The target was a GIY-YIG nuclease family protein from an unclassified member of the Colwelliaceae, and the sequence used may be just one domain of it. Its site combined helical surface with a stretch of strand and both ends of the chain. The binder was a nanobody, numbered here sequentially along its chain, as is the target.

Target sequence: MINCAVYILTNKKHGTLYIGATRDLPRRIDQHHLQAIDCFTSKYNLRTLVYYQLCDHFYVALTREKQLKNWRRQWKINLIEEDNPDWLDLSSHFA

Starting nanobody: QVQLVESGGGVVQAGGSLRLSCAASGSTFSIFIMAWYRQAPGNVRRLVAAIYIFSGRTNYEDSVRGRFTISRDNAENTVSLQMNSLKPEDTAIYYCNVRAVRRGSIREYESWGQGTQVTVSS

The predicted pose of the binder on its target:
């Protein structure tokens, strides 16, 4: 099963946004919940998964990550709200 | 939309065993929960067992705990329900259920199989 993804974490609705890419989204989300792997996400308590896009290959996830990091904040908010208007924690998809 | 095909139902004597299987197919989806529900005559459809695809965590209705085992094939979108020590009260139509997202979306949806009859005779 290929679990490569680009994803967005936040600390609250319309809070701080963190963009990441991974070869294994479920494992990466567990690592963020334990706050073991990134000083920025740990410092701002960025644990809520509000968006993800599964990709067939890691390089696709990396390319998408770069694109999203260059987007305006409002465009990222619009992307989240297209299918997740209430900013629900999607980590339950990987529980 | 995910298409679900159940198999393995039938008639068995009390104390016997059956193994149900559910295969998921279709384009561009990611399943995160697969489950079995059952509906006995005159009753509502109720959860029997569920498996979280990514963690492997399972949940069971109390009346089947220890007798039924839900499992999945790691290489396939297939889930099985091994039913041991069957009792007449296990008689029902068993339905496969998935909760999934379409690829490129994070909006959840649910899909159901057509059901397979399990009959346990005394």
């Amino acid at each position: 099963m290929i679990n490569c993804a680009v994803y967005i974490l936040t600390n609250k609705k319309h809070g701080t946004l963190y963009i990441g890419a991974t070869r294994d989204l479920p494992r990466r989300i567990d690592q963020h919940h334990l706050q073991a792997i990134d000083c920025f996400t740990s410092k701002y308590n960025l644990r809520t998964l509000v968006y993800y896009q599964l990709c067939d290959h890691f390089y696709v996830a990396l390319t998408r990550e770069k694109q999203l990091k260059n987007w305006r904040r409002q465009w990222k908010i619009n992307l989240i709200e297209e299918d997740n208007p209430d900013w629900l924690d999607l980590s339950s998809h990987f529980a | 939309q995910v298409q679900l095909v159940e198999s393995g139902g039938g008639v068995v004597q009390a104390g016997g065993s059956l193994r149900l299987s559910c295969a998921a197919s279709g384009s561009t989806f990611s399943i995160f929960i697969m489950a079995w529900y059952r509906q006995a005559p005159g009753n509502v459809r109720r959860l029997v067992a569920a498996i979280y695809i990514f963690s492997g965590r399972t949940n069971y209705e109390d009346s089947v705990r220890g007798r039924f085992t839900i499992s999945r094939d790691n290489a396939e979108n297939t889930v099985s329900l091994q039913m041991n020590s069957l009792k007449p009260e296990d008689t029902a139509i068993y339905y496969c259920n998935v909760r999934a997202v379409r690829r490129g979306s994070i909006r959840e949806y649910e899909s159901w199989g057509q059901g397979t009859q399990v009959t346990v005779s005394s």

Every structure and outcome below was predicted by computer, and none was tested in the laboratory.

In the starting model, the nanobody's CDR2 loop lay against the target's Met1, Pro26, Phe94 and Ala95. CDR3 reached the target's strand residues Tyr51 and Tyr52, along with Asp56, Glu82, Asp83, Leu90 and His93, and Phe32 in CDR1 also rested on that histidine. All substitutions were in the nanobody, and each mutant was built from and compared with the best design so far, called the working design.

## Mutant 1: p.Phe54Tyr and p.Ile106Leu

With p.Phe54Tyr in CDR2 and p.Ile106Leu in CDR3, predicted affinity was higher than for the starting nanobody. Tyr54 kept the phenylalanine's contacts with the target's Met1, Pro26 and Phe94. Leu106, like the isoleucine, nestled against the target's Tyr51, Tyr52 and Leu90, but traded packing on Asp83 for a hydrogen bond from its own backbone to that residue. Neither substitution could be credited separately, and the pair became the working design.

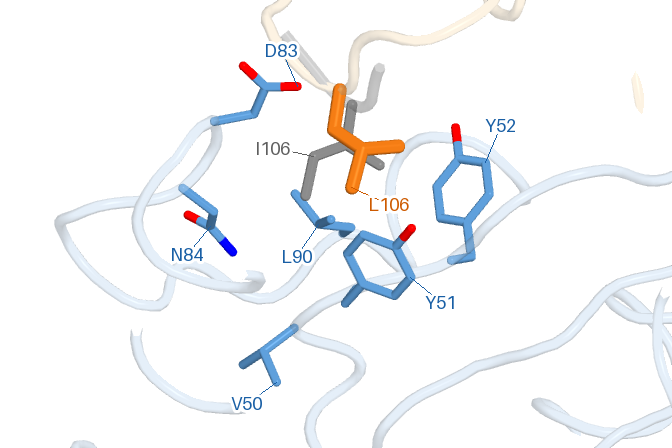
The p.Ile106Leu substitution, old side chain in gray and new in orange, with target residues including Tyr51, Tyr52, Asp83 and Leu90 in blue. Dashes in these pictures mark polar contacts in a single prediction; the text goes by what most predictions agree on, which may be fewer bonds.

## Mutant 2: p.Tyr54Met and p.Leu106Val

The pair p.Tyr54Met and p.Leu106Val was evaluated for binding, and the prediction was strongly unfavorable. The nanobody could not be placed reliably on the target. Methionine lacks tyrosine's flat ring and valine is shorter than leucine, so either could have loosened a hydrophobic contact.

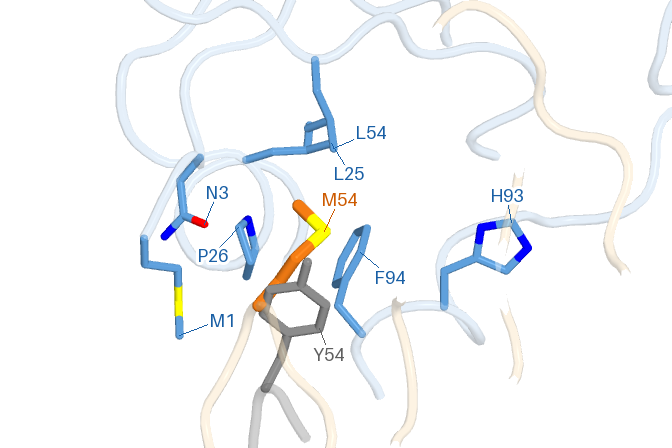
The p.Tyr54Met substitution near the target's Met1, Pro26 and Phe94.

## Mutant 3: p.Ser105Gly

The computed outcome of p.Ser105Gly in CDR3 was an improvement, and it was carried forward. Serine and glycine both only grazed the target's Asp83, and the differences appeared elsewhere. The nanobody's Tyr52 gained contact with the target's Phe94, while its Tyr54 reached the target's Leu54 and made a backbone hydrogen bond to Asn3. The nanobody also lost a hydrogen bond from Ser55 to the target's Ala95 and a salt bridge from Arg103 to the target's Asp56. Glycine's flexibility may have let it settle differently.

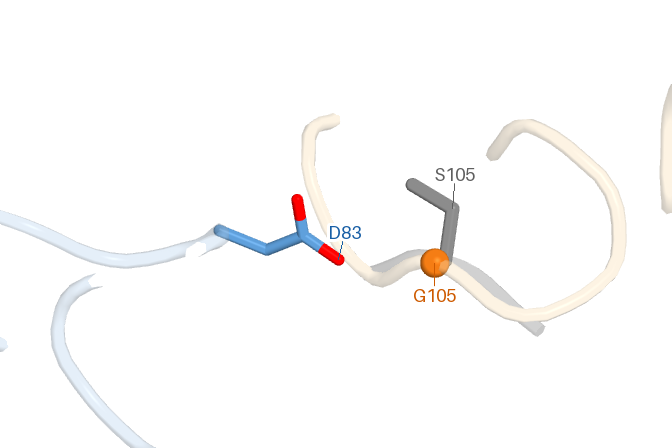
The p.Ser105Gly substitution beside the target's Asp83.

## Mutant 4: p.Arg107Gly

The p.Arg107Gly variant's predicted affinity was far lower than the working design's, and no dependable binding arrangement emerged. Arg107 in CDR3 had only brushed the target's Glu82, Asp83 and Pro85, so close contacts did little to explain this. Its positive charge may have complemented the two acidic residues, or a further glycine may have left the loop too floppy.

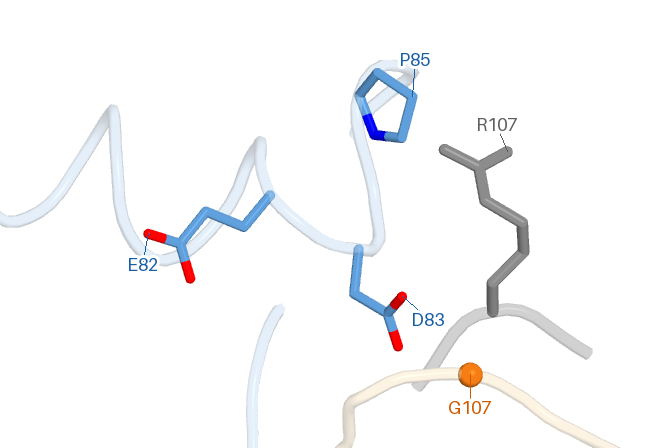
The p.Arg107Gly substitution near the target's Glu82, Asp83 and Pro85.

## Mutant 5: p.Arg57Leu and p.Leu106Tyr

When p.Arg57Leu and p.Leu106Tyr were assessed together, the binding prediction was very unfavorable, with no trustworthy model of the complex. Arg57 in CDR2 had formed a salt bridge with the target's Asp30 and leaned on Ala95, and leucine could not replace that charge pairing. Tyrosine may also have been too bulky for the space Leu106 had filled.

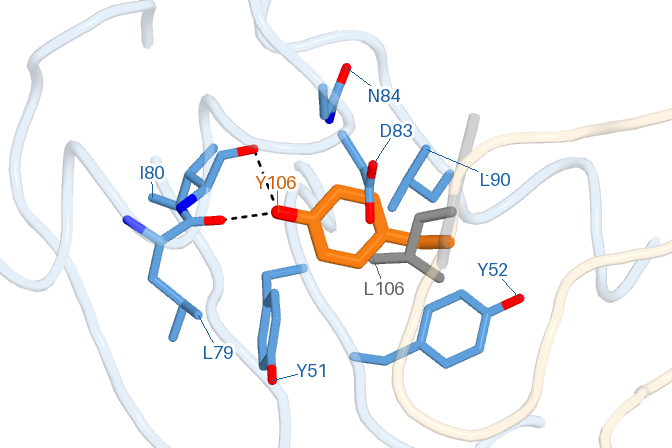
The p.Leu106Tyr substitution among the target's Tyr51, Tyr52, Asp83 and Leu90.

## Mutant 6: p.Gly105Lys and p.Arg107Met

For p.Gly105Lys with p.Arg107Met, the modelled result was a loss of binding. Both new side chains merely skimmed the target's Asp83. Between them, the nanobody's Leu106 lost its backbone hydrogen bond to Asp83 and packed against it instead. Adding a positive charge at 105 while removing one at 107 thus did not preserve the interaction, perhaps because the loop shifted.

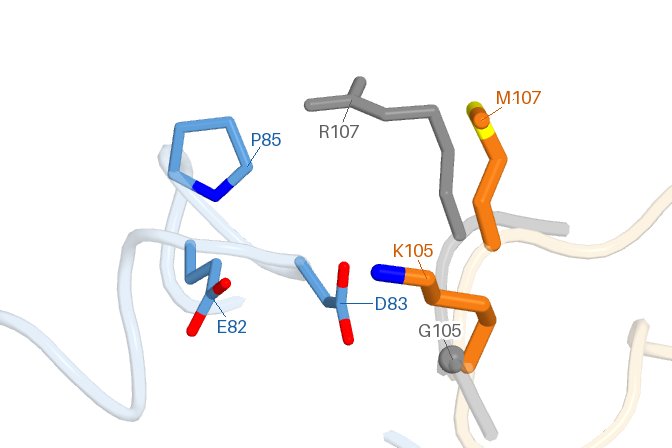
The p.Gly105Lys and p.Arg107Met substitutions near the target's Glu82, Asp83 and Pro85.

## Mutant 7: p.Ser55Thr and p.Arg107Lys

With p.Ser55Thr and p.Arg107Lys, expected affinity was about the same, and the working design stayed as it was. Thr55 in CDR2 kept serine's contact with the target's Pro26 and its hydrogen bond to the Phe94 backbone, and added packing on Phe94. Lys107 lay against the target's Asp83, while the nanobody's Glu108 gained packing and a hydrogen bond with the target's His93. Both substitutions conserved the original chemistry, which may be why the pair was tolerated.

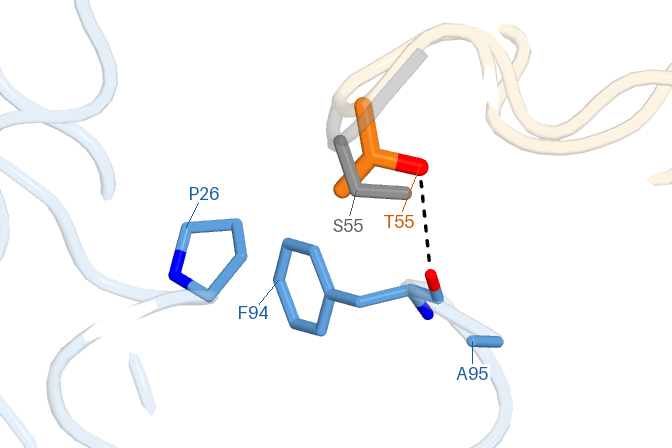
The p.Ser55Thr substitution beside the target's Pro26, Phe94 and Ala95.

## Mutant 8: p.Tyr52Gly and p.Ile53Trp

The predicted effect of p.Tyr52Gly and p.Ile53Trp, both in CDR2, was strongly unfavorable. The nanobody's Tyr52 had covered the target's Phe94 and Ala95, whereas glycine scarcely reached Ala95. Trp53 replaced a residue with no stable target contact and only brushed the target's Met1. The nanobody's Tyr54 also exchanged the target's Asn3 and Leu54 for Pro26, among other rearrangements. A ring added next door apparently could not stand in for the one removed.

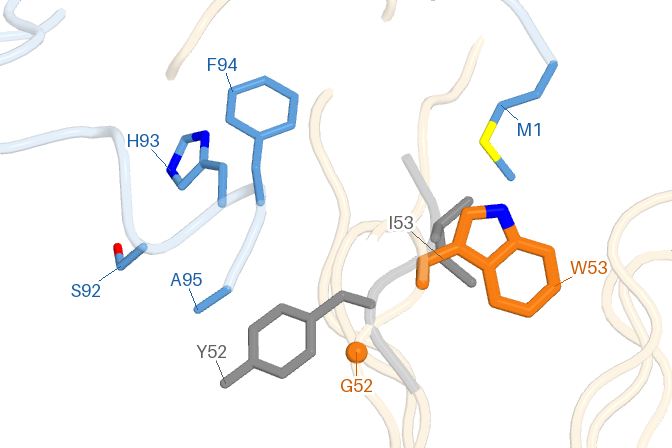
The p.Tyr52Gly and p.Ile53Trp substitutions with the target's Met1, Phe94 and Ala95.

## Mutant 9: p.Tyr52Arg and p.Leu106Met

Combining p.Tyr52Arg with p.Leu106Met brought a large loss in predicted binding and left the nanobody's placement uncertain. Arginine put a charge where a ring had met the target's Phe94 and Ala95. Methionine kept position 106 hydrophobic but lacked leucine's branched shape. Either or both may have been responsible.

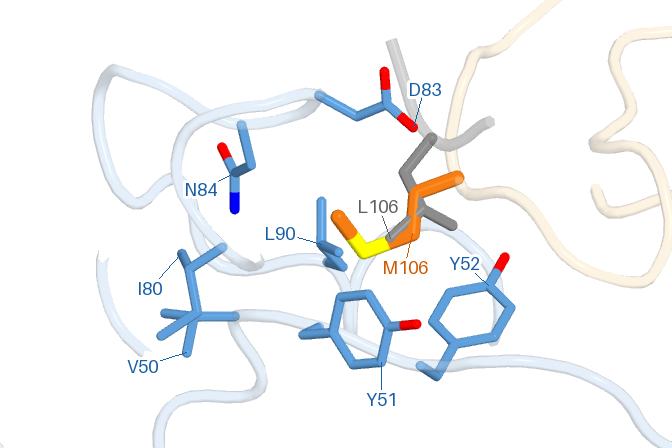
The p.Leu106Met substitution among the target's Tyr51, Tyr52, Asp83 and Leu90.

## Mutant 10: p.Ile53Met

The p.Ile53Met variant's computed affinity was much lower than the working design's. Neither residue made lasting contact with the target, and the nanobody's Glu108 even gained interactions with the target's His93, so the contacts did not explain the result. Isoleucine may have helped shape CDR2 between its two tyrosines.

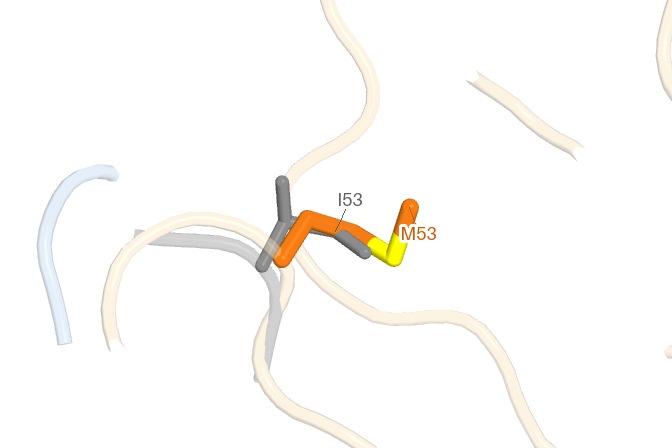
The p.Ile53Met substitution, with the earlier nanobody overlaid on the new pose and no target residue near enough to draw.

## Mutant 11: p.Tyr54Ser

Assessed on its own, p.Tyr54Ser was predicted to be highly unfavorable for binding, and it gave no convincing complex. The nanobody's Tyr54 had rested on the target's Leu54 and Phe94. Serine retained a hydroxyl but no ring, suggesting that the broad nonpolar surface was what this patch needed.

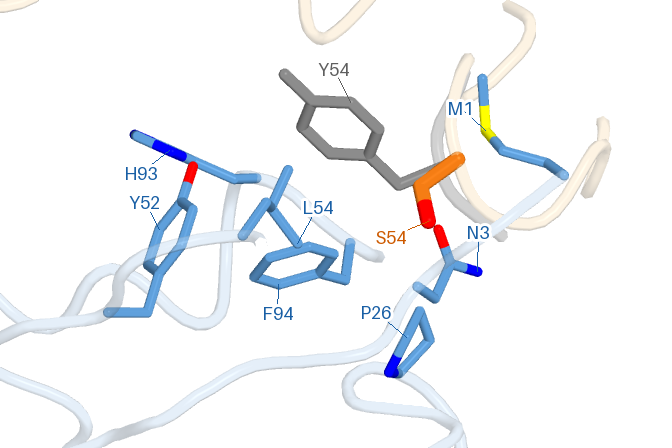
The p.Tyr54Ser variant overlaid on the earlier design's pose, near the target's Asn3, Leu54 and Phe94.

## Mutant 12: p.Leu106Gly

The modelled outcome of p.Leu106Gly was a large loss of binding, again without a reliable placement. Glycine could in principle still make the backbone hydrogen bond to the target's Asp83, but it had no side chain to set against Tyr51, Tyr52 and Leu90. This single substitution pointed to that hydrophobic packing as an anchor for CDR3.

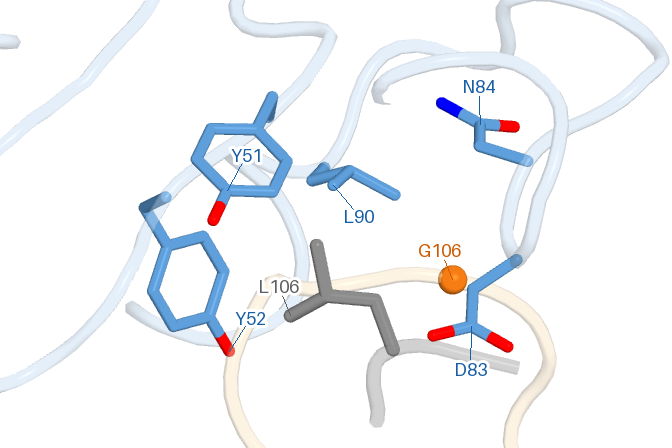
The p.Leu106Gly substitution facing the target's Tyr51, Tyr52, Asp83 and Leu90.

## Mutant 13: p.Tyr54Val

With p.Tyr54Val, predicted affinity fell far below the working design's. Valine touched the target's Pro26 and Phe94, but contact with the target's Leu54 and the backbone hydrogen bond to Asn3 were gone. New contacts from the nanobody's Tyr52 and Glu108 to the target's His93 did not compensate. Hydrophobicity alone seemed insufficient without the reach of a ring.

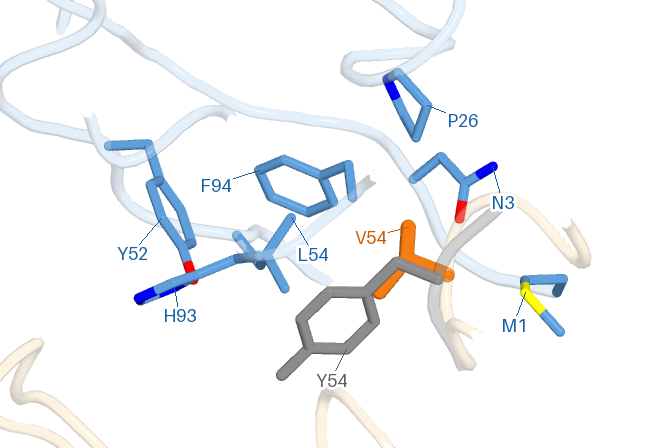
The p.Tyr54Val substitution near the target's Asn3, Pro26, Leu54 and Phe94.

## Mutant 14: p.Tyr54Gly and p.Ser55Thr

For p.Tyr54Gly together with p.Ser55Thr, the binding prediction was sharply unfavorable, and no arrangement could be modelled with confidence. Threonine had been tolerated in mutant 7, so the likelier cause was removal of the ring that had lain on the target's Leu54 and Phe94.

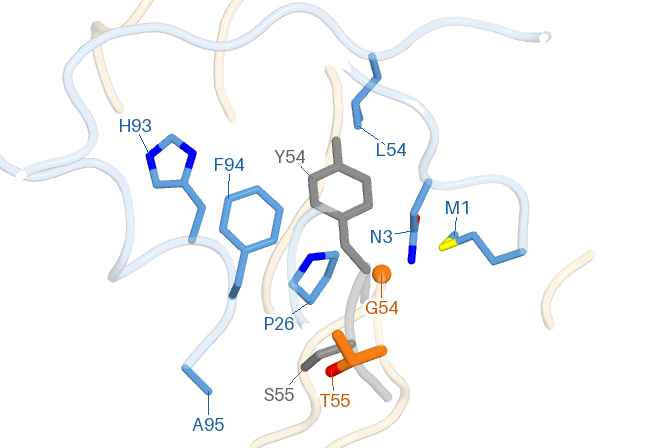
The p.Tyr54Gly and p.Ser55Thr variant overlaid on the earlier design's pose, near the target's Pro26, Leu54 and Phe94.

## Mutant 15: p.Ile33Arg and p.Ser55Thr

The result of p.Ile33Arg with p.Ser55Thr was an improvement in predicted binding, and both entered the working design. Thr55 again added packing on the target's Phe94 while keeping the Pro26 contact and the hydrogen bond to the Phe94 backbone. In CDR1, Ile33 had just grazed the target's Ser92, and arginine found no consistent partner. Threonine's extra methyl group offered a plausible explanation, but its pairing in mutant 7 had been neutral and neither substitution was tried alone.

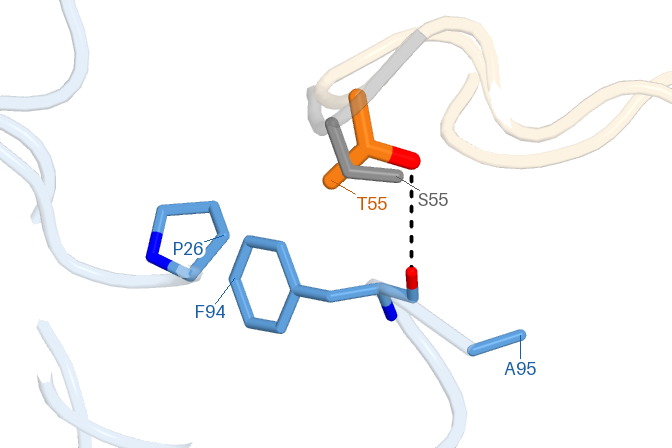
The p.Ser55Thr substitution against the target's Pro26, Phe94 and Ala95.

## Mutant 16: p.Tyr54Ile and p.Leu106Glu

The variant carrying p.Tyr54Ile and p.Leu106Glu had far lower expected affinity and no credible docked structure. Isoleucine took away the ring that had met the target's Leu54 and Phe94. Glutamate brought a negative charge to a largely hydrophobic spot beside the target's Asp83, probably a poor match on both counts.

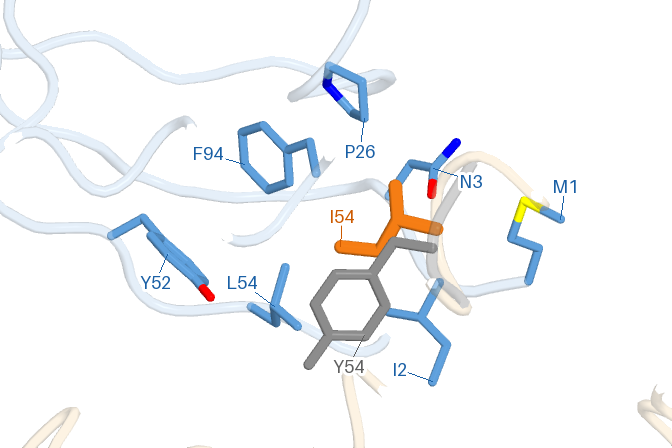
The p.Tyr54Ile substitution near the target's Asn3, Pro26, Leu54 and Phe94.

## Mutant 17: p.Tyr52Phe and p.Tyr54Val

The computed verdict on binding for p.Tyr52Phe and p.Tyr54Val was unfavorable. Phe52 preserved packing on the target's Phe94 and Ala95 and added His93. Val54 held on to Phe94 but missed the target's Leu54, and the nanobody's Arg57 lost a hydrogen bond to the Phe94 backbone. The drop was milder than in mutant 13, but the working design had changed too, so phenylalanine could not be given the credit.

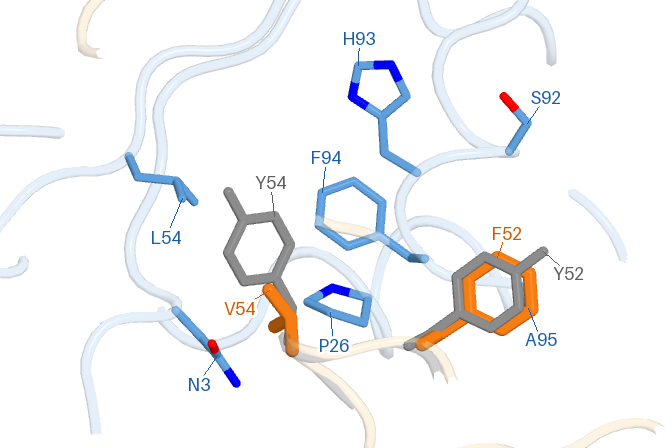
The p.Tyr52Phe and p.Tyr54Val substitutions with the target's Leu54, His93, Phe94 and Ala95.

## Mutant 18: p.Tyr52Gln and p.Arg107Tyr

Together, p.Tyr52Gln and p.Arg107Tyr caused a large loss in modelled binding, leaving the complex poorly defined. Glutamine removed the ring over the target's Phe94 and Ala95. Tyrosine replaced an arginine that, in this working design, had hydrogen-bonded to the target's Glu82 backbone and lain against Asp83. Their separate costs remained unknown.

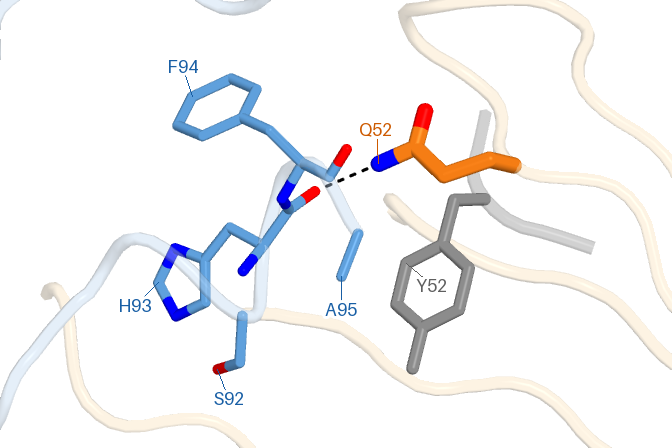
The p.Tyr52Gln substitution near the target's His93, Phe94 and Ala95.

## What the predictions favored

The best design overall was mutant 15, carrying p.Ile33Arg, p.Phe54Tyr, p.Ser55Thr, p.Ser105Gly and p.Ile106Leu. It was predicted to bind far better than the starting nanobody, with moderate confidence in the modelled interface.

Final nanobody: QVQLVESGGGVVQAGGSLRLSCAASGSTFSIFRMAWYRQAPGNVRRLVAAIYIYTGRTNYEDSVRGRFTISRDNAENTVSLQMNSLKPEDTAIYYCNVRAVRRGGLREYESWGQGTQVTVSS

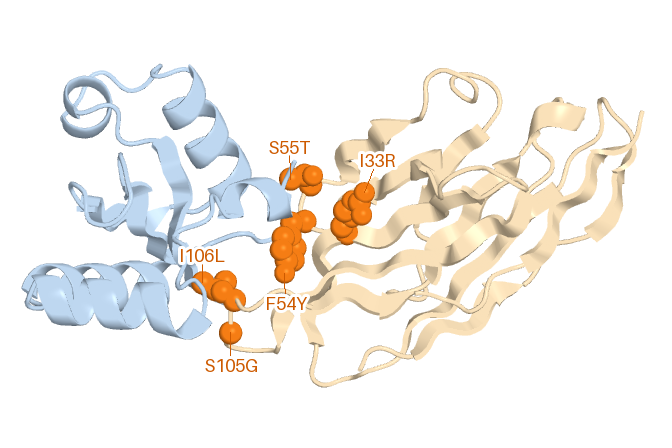
The whole final complex, with the target in pale blue, the nanobody in pale orange and side chains that differ from the start as orange spheres.

Around the target's Phe94, the predictions favored aromatic rings at nanobody positions 52 and 54, with Tyr54 also reaching the target's Leu54. The evidence was firmer at 54, where substitutions were tried alone. A small hydroxyl-bearing residue at 55 bonded to the Phe94 backbone, Arg57 paired with the target's Asp30, and the nanobody's Phe32, never varied, rested on the target's His93.

In CDR3, the predictions favored leucine at 106 against the target's Tyr51, Tyr52 and Leu90, with its backbone bonded to Asp83. They preferred glycine to serine at 105, and a long, positive side chain at 107 near the target's Glu82 and Asp83.

The clearest things to avoid were small side chains at 54, glycine at 106 or 107, and methionine in place of Ile53, even though that position made no steady contact with the target. Bulky or charged residues at 106 and nonaromatic ones at 52 were also disfavored, though they were only tried alongside other substitutions.